# Shaping a nanobody against a peroxiredoxin

The target, a peroxiredoxin from Nitrospirota: MPKPKFVIFAHNATYDKLHQVATLGMTAAAMGKEVIVVLLFWTIKKLADGRIDELDFPPEYAASADQVARLLKEKKVPKISEMFQDAKHVGSFRLIACSAGLEYMGVDGAAVEKNVDEVLGLPAILTLTADAETKLFI

The starting nanobody: QVQLQESGGGLVQPGGSLRLSCAASGSIFRIYPMGWYRQPPGKQREWVATIAKKGSTYYADSVKGRFAISRDNAKNTVYLQMNDLKPEDTAVYYCNAERGPRDSWGQGTQVTVSS

Modelled complex:
Amino acid sequence: MPKPKFVIFAHNATYDKLHQVATLGMTAAAMGKEVIVVLLFWTIKKLADGRIDELDFPPEYAASADQVARLLKEKKVPKISEMFQDAKHVGSFRLIACSAGLEYMGVDGAAVEKNVDEVLGLPAILTLTADAETKLFI
Amino acid sequence: QVQLQESGGGLVQPGGSLRLSCAASGSIFRIYPMGWYRQPPGKQREWVATIAKKGSTYYADSVKGRFAISRDNAKNTVYLQMNDLKPEDTAVYYCNAERGPRDSWGQGTQVTVSS
Repeated sequence: MPKPKFVIFAHNATYDKLHQVATLGMTAAAMGKEVIVVLLFWTIKKLADGRIDELDFPPEYAASADQVARLLKEKKVPKISEMFQDAKHVGSFRLIACSAGLEYMGVDGAAVEKNVDEVLGLPAILTLTADAETKLFI
Repeated sequence: QVQLQESGGGLVQPGGSLRLSCAASGSIFRIYPMGWYRQPPGKQREWVATIAKKGSTYYADSVKGRFAISRDNAKNTVYLQMNDLKPEDTAVYYCNAERGPRDSWGQGTQVTVSS
């Protein structure tokens, strides 16, 4: 029987959002779901810039950022990139970058392609994700 | 600037076959997924099929099992093999790199399926 699809459309690229993408995705993969993370806009930009593991926070939490960053290091919380790799070993987990917008974000398409499982346009993404049991937008 | 040139359209009877070609210039072909689209008479343009650079393929439900998209990276060319053609497949067919919403389309190639 096909695995139920668990889809995360990941637009927000601050560390806290990517941590949720990674932890939800890894947990769903461990539960036997087919996890598909669709990277959109700012998450693609951060990935292409080589900053996916950057500890950046929303402006409203700026006063706490240094303390949280220190605690993440002290508690040895894995990097986002490491969590993505671990999720692929735990179960079915794919990173798909949406090709829409690469042009006007000024990103290096080769850098994106090297860091994801596939680059797809919106028609294929919408077709692939149409039957998902779960769709989250983070 | 990327130029896209569609060819291979024509008049064919129902049940027949055609193979469309899309020649691209520049490096965009090698980076982006490539797609086929069509515009039936009096209707808006609709997506038909996509092929990713790594070769995975995706199809609209209306053509699944009858159409096959392929690519030749050495020639910067995408193909659409259309089998078991039906009158509702009548349209101008376009290819494009899937870069997001764009109104920069080529002239396309006419496919007409009629008895």

The site on the target combines a loop running from S99 to E103, a strand formed by E118, V119 and L120, and helical residues E113, P123, A124, T127 and L128. It offers acidic side chains, backbone groups for hydrogen bonding and a largely nonpolar patch. Residues are numbered sequentially along each chain, not by an antibody scheme.

All structures and rankings here come from computational prediction, with no experiment behind them. Each variant is built on and compared with the template, the best design so far. Substitutions always refer to the binder.

## 1. Y32Q/G100L

Problem: How does the design fare with glutamine for tyrosine in CDR1 and leucine for glycine in CDR3?

Solution: Y32Q/G100L ranks far lower, and the starting design remains the template. Binder Y32 rests against target S99 and L102, while G100 only grazes target A100. The variant has no reliable predicted pose. Losing the ring or crowding CDR3 could each be responsible.

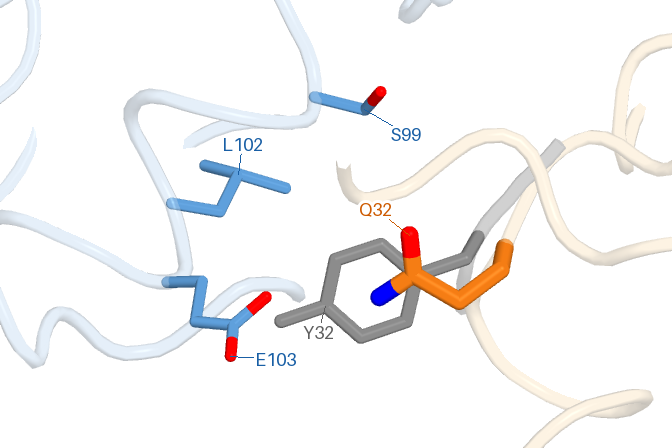
Y32Q beside target S99, L102 and E103, with the old side chain in gray, the new one in orange and target residues in blue. Here and below, any dashes link polar atoms that lie close in one sampled model; a bond that most other predictions lack is treated as absent in the text.

## 2. P33H/S56H

Problem: What happens when histidine enters both CDR1 and CDR2?

Solution: P33H/S56H ranks lower and is dropped. Binder P33 lies against target S99, V119 and L120. H33 adds hydrogen bonds to target S99 and the G121 backbone but leaves V119, which binder Y32 now touches. H56 keeps serine's hydrogen bond to target E118 and adds packing there. Extra contacts thus need not help, perhaps because a polar ring fits the partly nonpolar surface less well than compact proline.

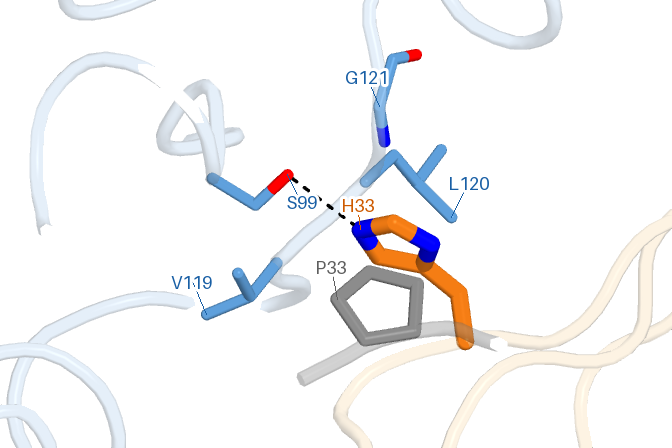
P33H with target S99, V119, L120 and G121.

## 3. Y32V/R99Q

Problem: What follows from valine at position 32 and a neutral glutamine at position 99?

Solution: Y32V/R99Q ranks lower, so the template stands. V32 loses tyrosine's packing against target S99 and L102. In CDR3, Q99 gives up arginine's salt bridge to target E103, although its backbone now bonds to that of target G101. The new bond apparently cannot offset the losses, whose separate costs are unknown.

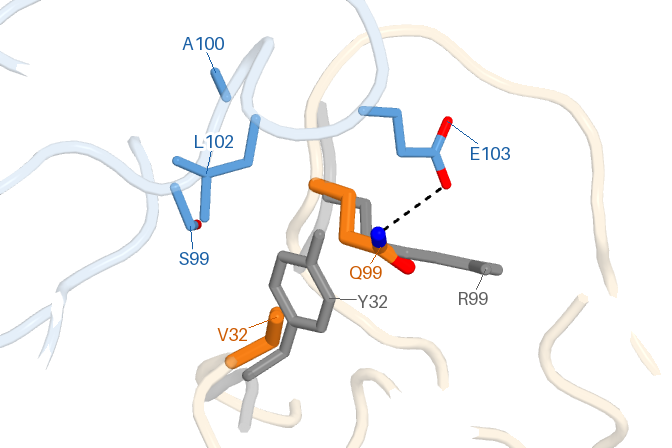
Y32V and R99Q near target S99, A100, L102 and E103.

## 4. Y32F/K53D

Problem: How does removing a hydroxyl in CDR1 combine with reversing a charge in CDR2?

Solution: Y32F/K53D ranks higher and becomes the template. F32 retains the ring's contacts with target S99 and L102 and also reaches E103. Replacing K53 trades a salt bridge with target E113 for a close like charge, yet D53 packs against target V119 and hydrogen-bonds to its backbone. Binder K54 also gains bonds to the backbone of target E113 and V116. These gains plausibly outweigh the repulsion, though neither substitution is tested alone.

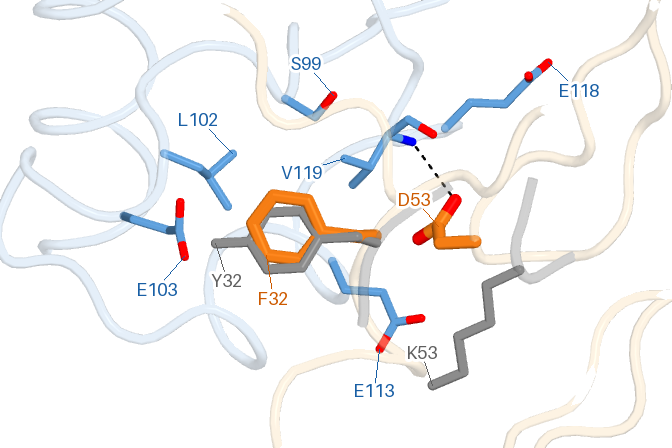
Y32F and K53D with target S99, L102, E103, E113, E118 and V119.

## 5. I31R/R102G

Problem: What if CDR1 gains an arginine while CDR3 gives one up?

Solution: I31R/R102G ranks lower and is set aside. R31 touches target G109, as isoleucine does. G102 loses arginine's packing against target E103 and Y104, along with the E103 salt bridge. That is the visible loss, but the pair does not reveal which substitution lowers the rank.

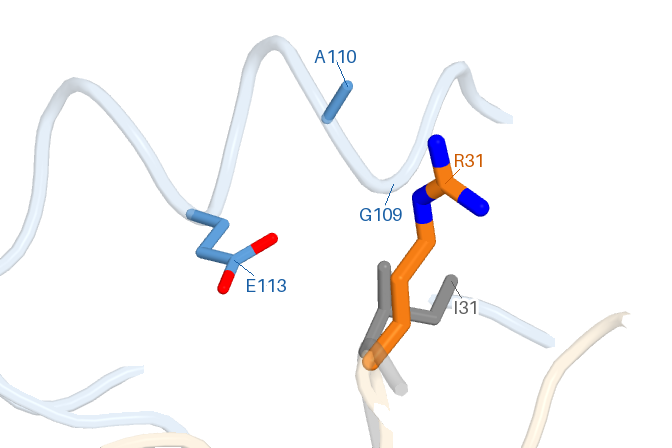
I31R beside target G109, A110 and E113.

## 6. D53E/S56L

Problem: How does CDR2 respond to a longer acid at 53 and a leucine at 56?

Solution: D53E/S56L ranks far lower, leaving the template unchanged. E53 stays near the negative charge of target E113 but lacks aspartate's packing and backbone bond at target V119. L56 leans on target E118, which serine only brushes, and binder Y58 loses target L128. The longer acid may keep the repulsion without the compensating fit, and leucine offers a carboxylate no polar partner.

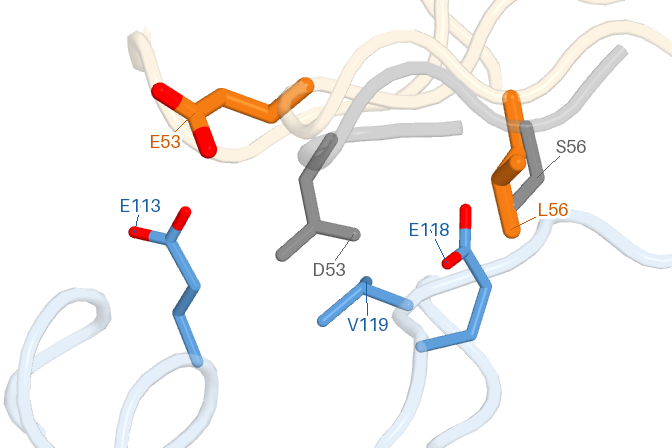
D53E and S56L with target E113, E118 and V119.

## 7. A52T/R102Y

Problem: Where does a variant with threonine at 52 and tyrosine at 102 rank?

Solution: A52T/R102Y ranks much lower and is discarded. Binder A52 lightly touches target E118, V119 and L120. T52 hydrogen-bonds to E118, but neighbouring binder D53 loses its hold on V119, suggesting that the branched side chain displaces the loop. Y102 keeps none of arginine's contacts with target E103 and Y104. New bonds from binder K54 and R99 to the target backbone do not rescue the variant.

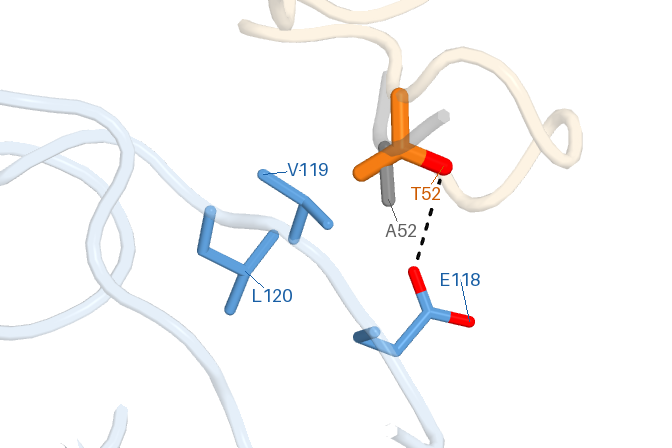
A52T beside target E118, V119 and L120.

## 8. E98H/P101Q

Problem: What do histidine at 98 and glutamine at 101 do for CDR3?

Solution: E98H/P101Q ranks far lower, and the template holds. H98 keeps the bond from its own backbone to target S99 and still touches target G121, but loses glutamate's hydrogen bond to the G121 backbone. Q101 packs against and bonds to target Y104, which proline scarcely reaches. The missing carboxylate or a change in loop shape may outweigh that gain.

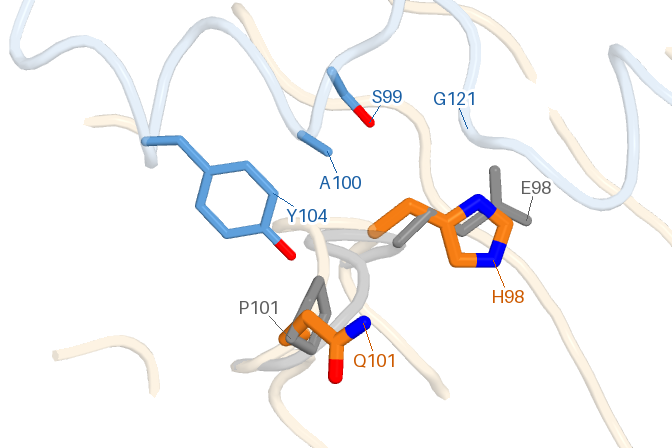
E98H and P101Q with target S99, A100, Y104 and G121.

## 9. F32N/E98T/R99E

Problem: What happens when the binder presents asparagine, threonine and glutamate to the target's S99 loop?

Solution: F32N/E98T/R99E ranks far lower and is not kept. No dependable pose emerges. The substitutions remove the ring that covers target S99 and L102 and the acid that bonds to target G121, and they turn the salt-bridge partner of target E103 into a like charge. Any of these could contribute.

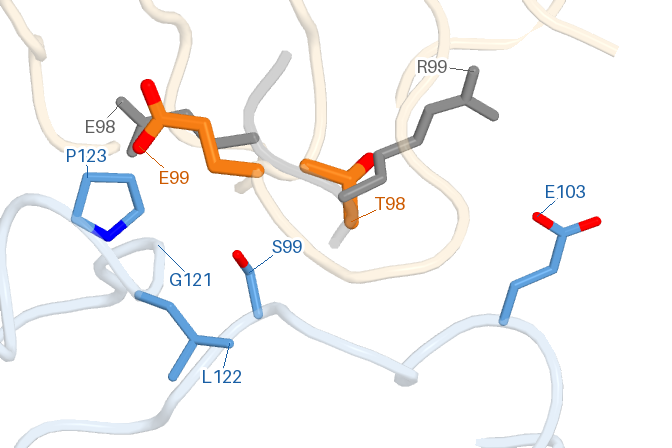
E98T and R99E with target S99, E103, G121, L122 and P123.

## 10. K54M/G100A

Problem: How do methionine for lysine at 54 and an added methyl group at 100 affect the design?

Solution: K54M/G100A ranks much lower, so neither is carried forward. The variant cannot be placed with confidence. In the template, K54 hydrogen-bonds to the backbone of target E113 and V116, and methionine has no amine to do the same. Binder G100 hardly touches target A100, but glycine may permit a loop shape that alanine disfavors.

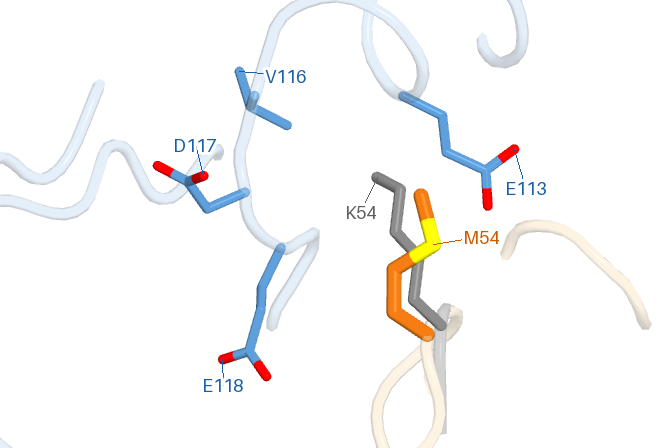
K54M near target E113, V116, D117 and E118.

## 11. R30K/S56W/G100L

Problem: What comes of lysine at 30 together with larger side chains at 56 and 100?

Solution: R30K/S56W/G100L ranks far lower, and the template stays. W56 packs against target E118 and L100 against target E103 and Y104, where the smaller residues make little contact. However, K30 loses arginine's salt bridge to target E113, and binder R102 loses its bridge to target E103. Although binder K54 gains a bridge to E113, the added bulk may cost more in polar contacts than it supplies in packing.

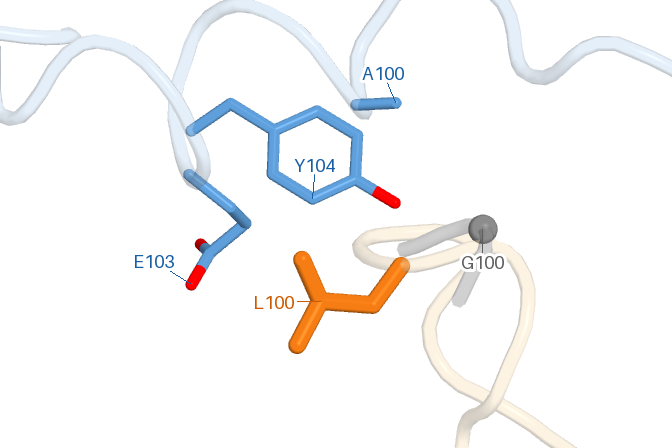
G100L beside target A100, E103 and Y104.

## 12. E98Q/P101F

Problem: How does CDR3 fare with an amide at 98 and an aromatic ring at 101?

Solution: E98Q/P101F ranks lower and is dropped. Q98 keeps its backbone bond to target S99 but loses both packing and hydrogen bonding at target G121. F101 meets target Y104 more fully than proline, and binder K54 gains a salt bridge to target E113. Meanwhile binder Y37 and W47 lose target P123 and A124 respectively, and binder R102 loses its E103 bridge, suggesting a wider shift in seating.

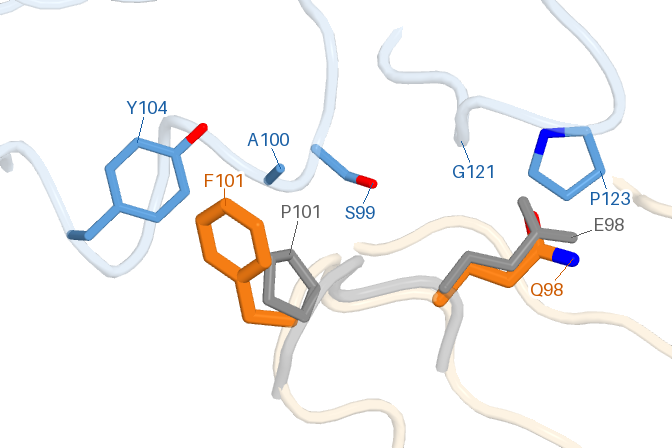
E98Q and P101F with target S99, A100, Y104, G121 and P123.

## 13. T50G/R102G

Problem: What happens when positions 50 and 102 both become glycine?

Solution: T50G/R102G ranks far higher and is the new template. T50's contact with target A124 disappears, as do R102's with target E103 and Y104 and binder Y37's with target P123. In exchange, binder K54 bonds to the backbone of target D117, and the backbone of binder R99 pairs with target G101. The contacts alone do not explain so large a gain, though glycine may let the loops settle better. R102G also occurs in lower-ranking variant 5, which hints at T50G or the combination without isolating either.

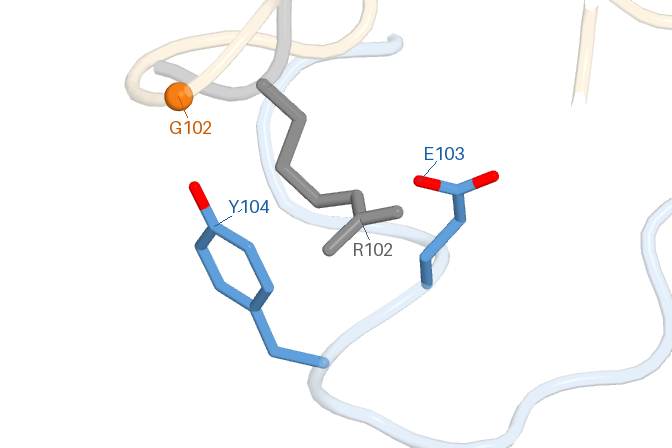
R102G near target E103 and Y104.

## 14. I31R/S56R/P101G

Problem: How do arginines at 31 and 56 combine with glycine at 101?

Solution: I31R/S56R/P101G ranks higher and takes over as template. Position 31 shifts its contact from target G109 to E113. R56 replaces serine's hydrogen bond to target E118 with packing and a salt bridge, despite lying near positive target R94. Position 101 has no stable contact before or after. Binder Y58 gains a bond to E118, while D53 and E98 gain packing against target E113 and P123 respectively; binder A52 loses target L120, and K54 its D117 bond. Better charge pairing is a plausible contributor, but the credit belongs to the set.

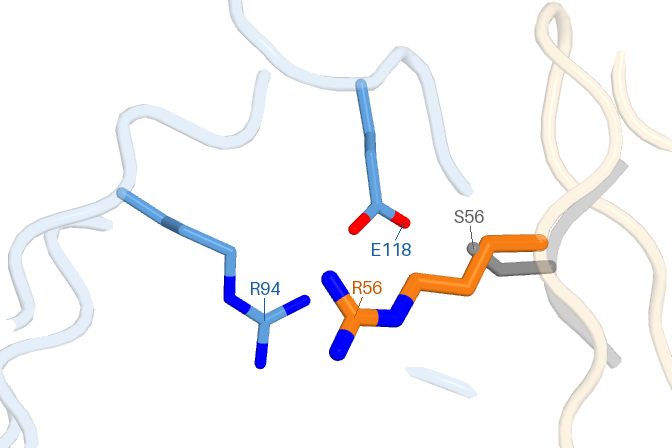
S56R with target R94 and E118.

## 15. A52W/E98N

Problem: What results from tryptophan at 52 and asparagine at 98?

Solution: A52W/E98N ranks far lower and is not adopted. Its pose is uncertain. In the template, A52 sits against target E118, where tryptophan probably lacks room. Binder E98 bonds through its backbone to target S99 and lies against G121 and P123, which a shorter, neutral side chain may not reach.

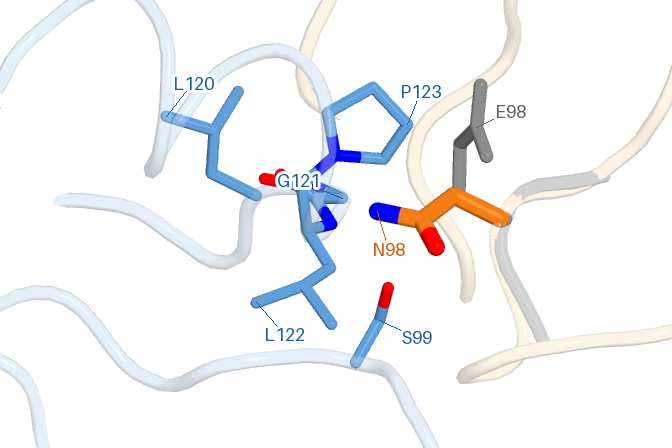
E98N, with the variant laid onto the template's pose, near target S99, L120, G121, L122 and P123.

## 16. D53K/R56W/R99K

Problem: How does the design respond to lysines at 53 and 99 and tryptophan at 56?

Solution: D53K/R56W/R99K ranks much lower, and the template is retained. No trustworthy pose is predicted. Lysine might pair with target E113, but it replaces the aspartate that fits against target V119. W56 cannot form a salt bridge with target E118, and K99 may not reproduce arginine's fit at target E103. Their effects cannot be separated.

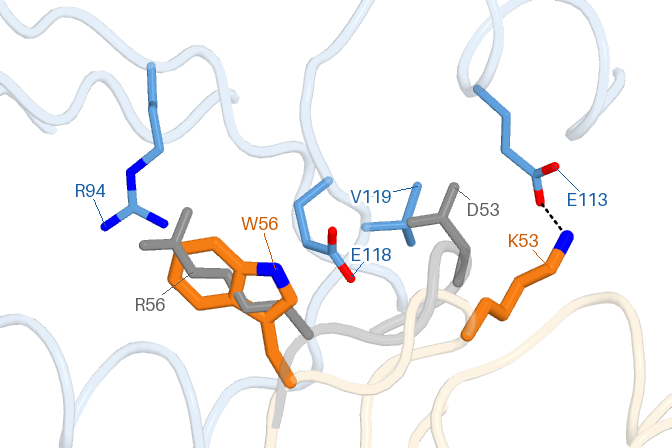
D53K and R56W with target R94, E113, E118 and V119.

## 17. R30Y/P33I

Problem: What do tyrosine at 30 and isoleucine at 33 do in CDR1?

Solution: R30Y/P33I ranks far lower, so the template stands. The variant finds no convincing position on the target. Binder R30 has no lasting contact in this template, whereas P33 nestles against target S99, V119 and L120. Losing proline's compact, rigid shape is a reasonable explanation, though tyrosine may also matter.

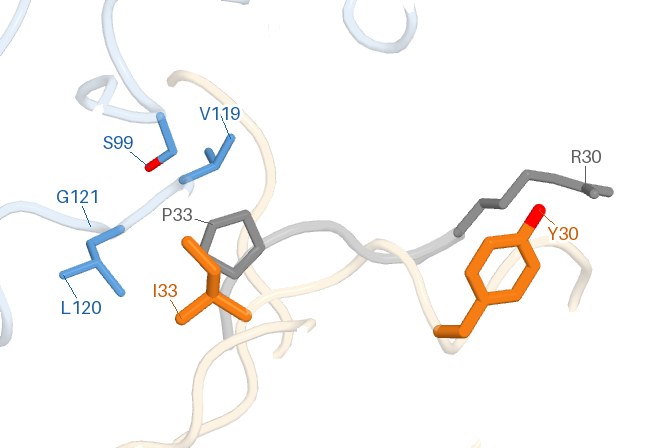
R30Y and P33I with target S99, V119, L120 and G121.

## The final design and what the target favors

The best design is variant 14, which ranks far higher than the start and has a confidently predicted interface. It carries I31R/Y32F/T50G/K53D/S56R/P101G/R102G.

Its sequence: QVQLQESGGGLVQPGGSLRLSCAASGSIFRRFPMGWYRQPPGKQREWVAGIADKGRTYYADSVKGRFAISRDNAKNTVYLQMNDLKPEDTAVYYCNAERGGGDSWGQGTQVTVSS

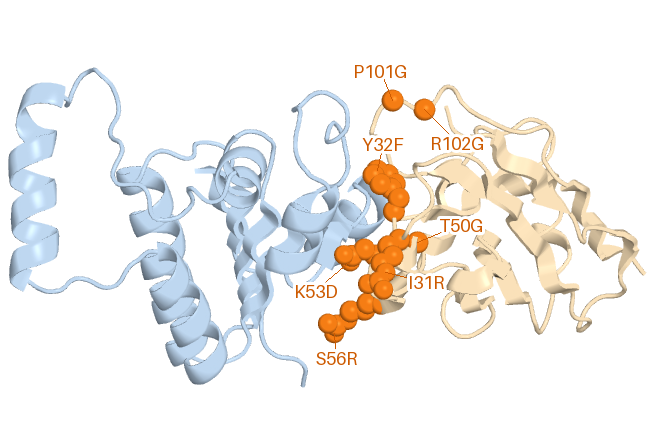
The final complex, with the target in pale blue, the binder in pale orange and side chains that differ from the start as orange spheres.

Because the substitutions come in groups, preferences at single positions are inferences. In CDR1, the predictions favor an aromatic ring at 32 against target S99, and proline at 33 against target S99, V119 and L120. Binder W47 and Y58, never varied, cover the target's helical patch from P123 to L128.

In CDR2, they favor small residues at 50 and 52, aspartate at 53 for the backbone of target V119, lysine at 54 for the backbone of target E113 and V116, and arginine at 56 for target E118. In CDR3, they favor glutamate at 98 beside target G121 and arginine at 99 for target E103, with glycine sufficient from 100 to 102.

The predictions disfavor variants that remove the ring at 32, replace P33 or E98, enlarge 52 or 100, or put a bulky nonpolar group at 56. Extra contacts and simple charge matching are unreliable guides here: the favored binder lies close along the target's backbone and places its arginines beside the target's glutamates.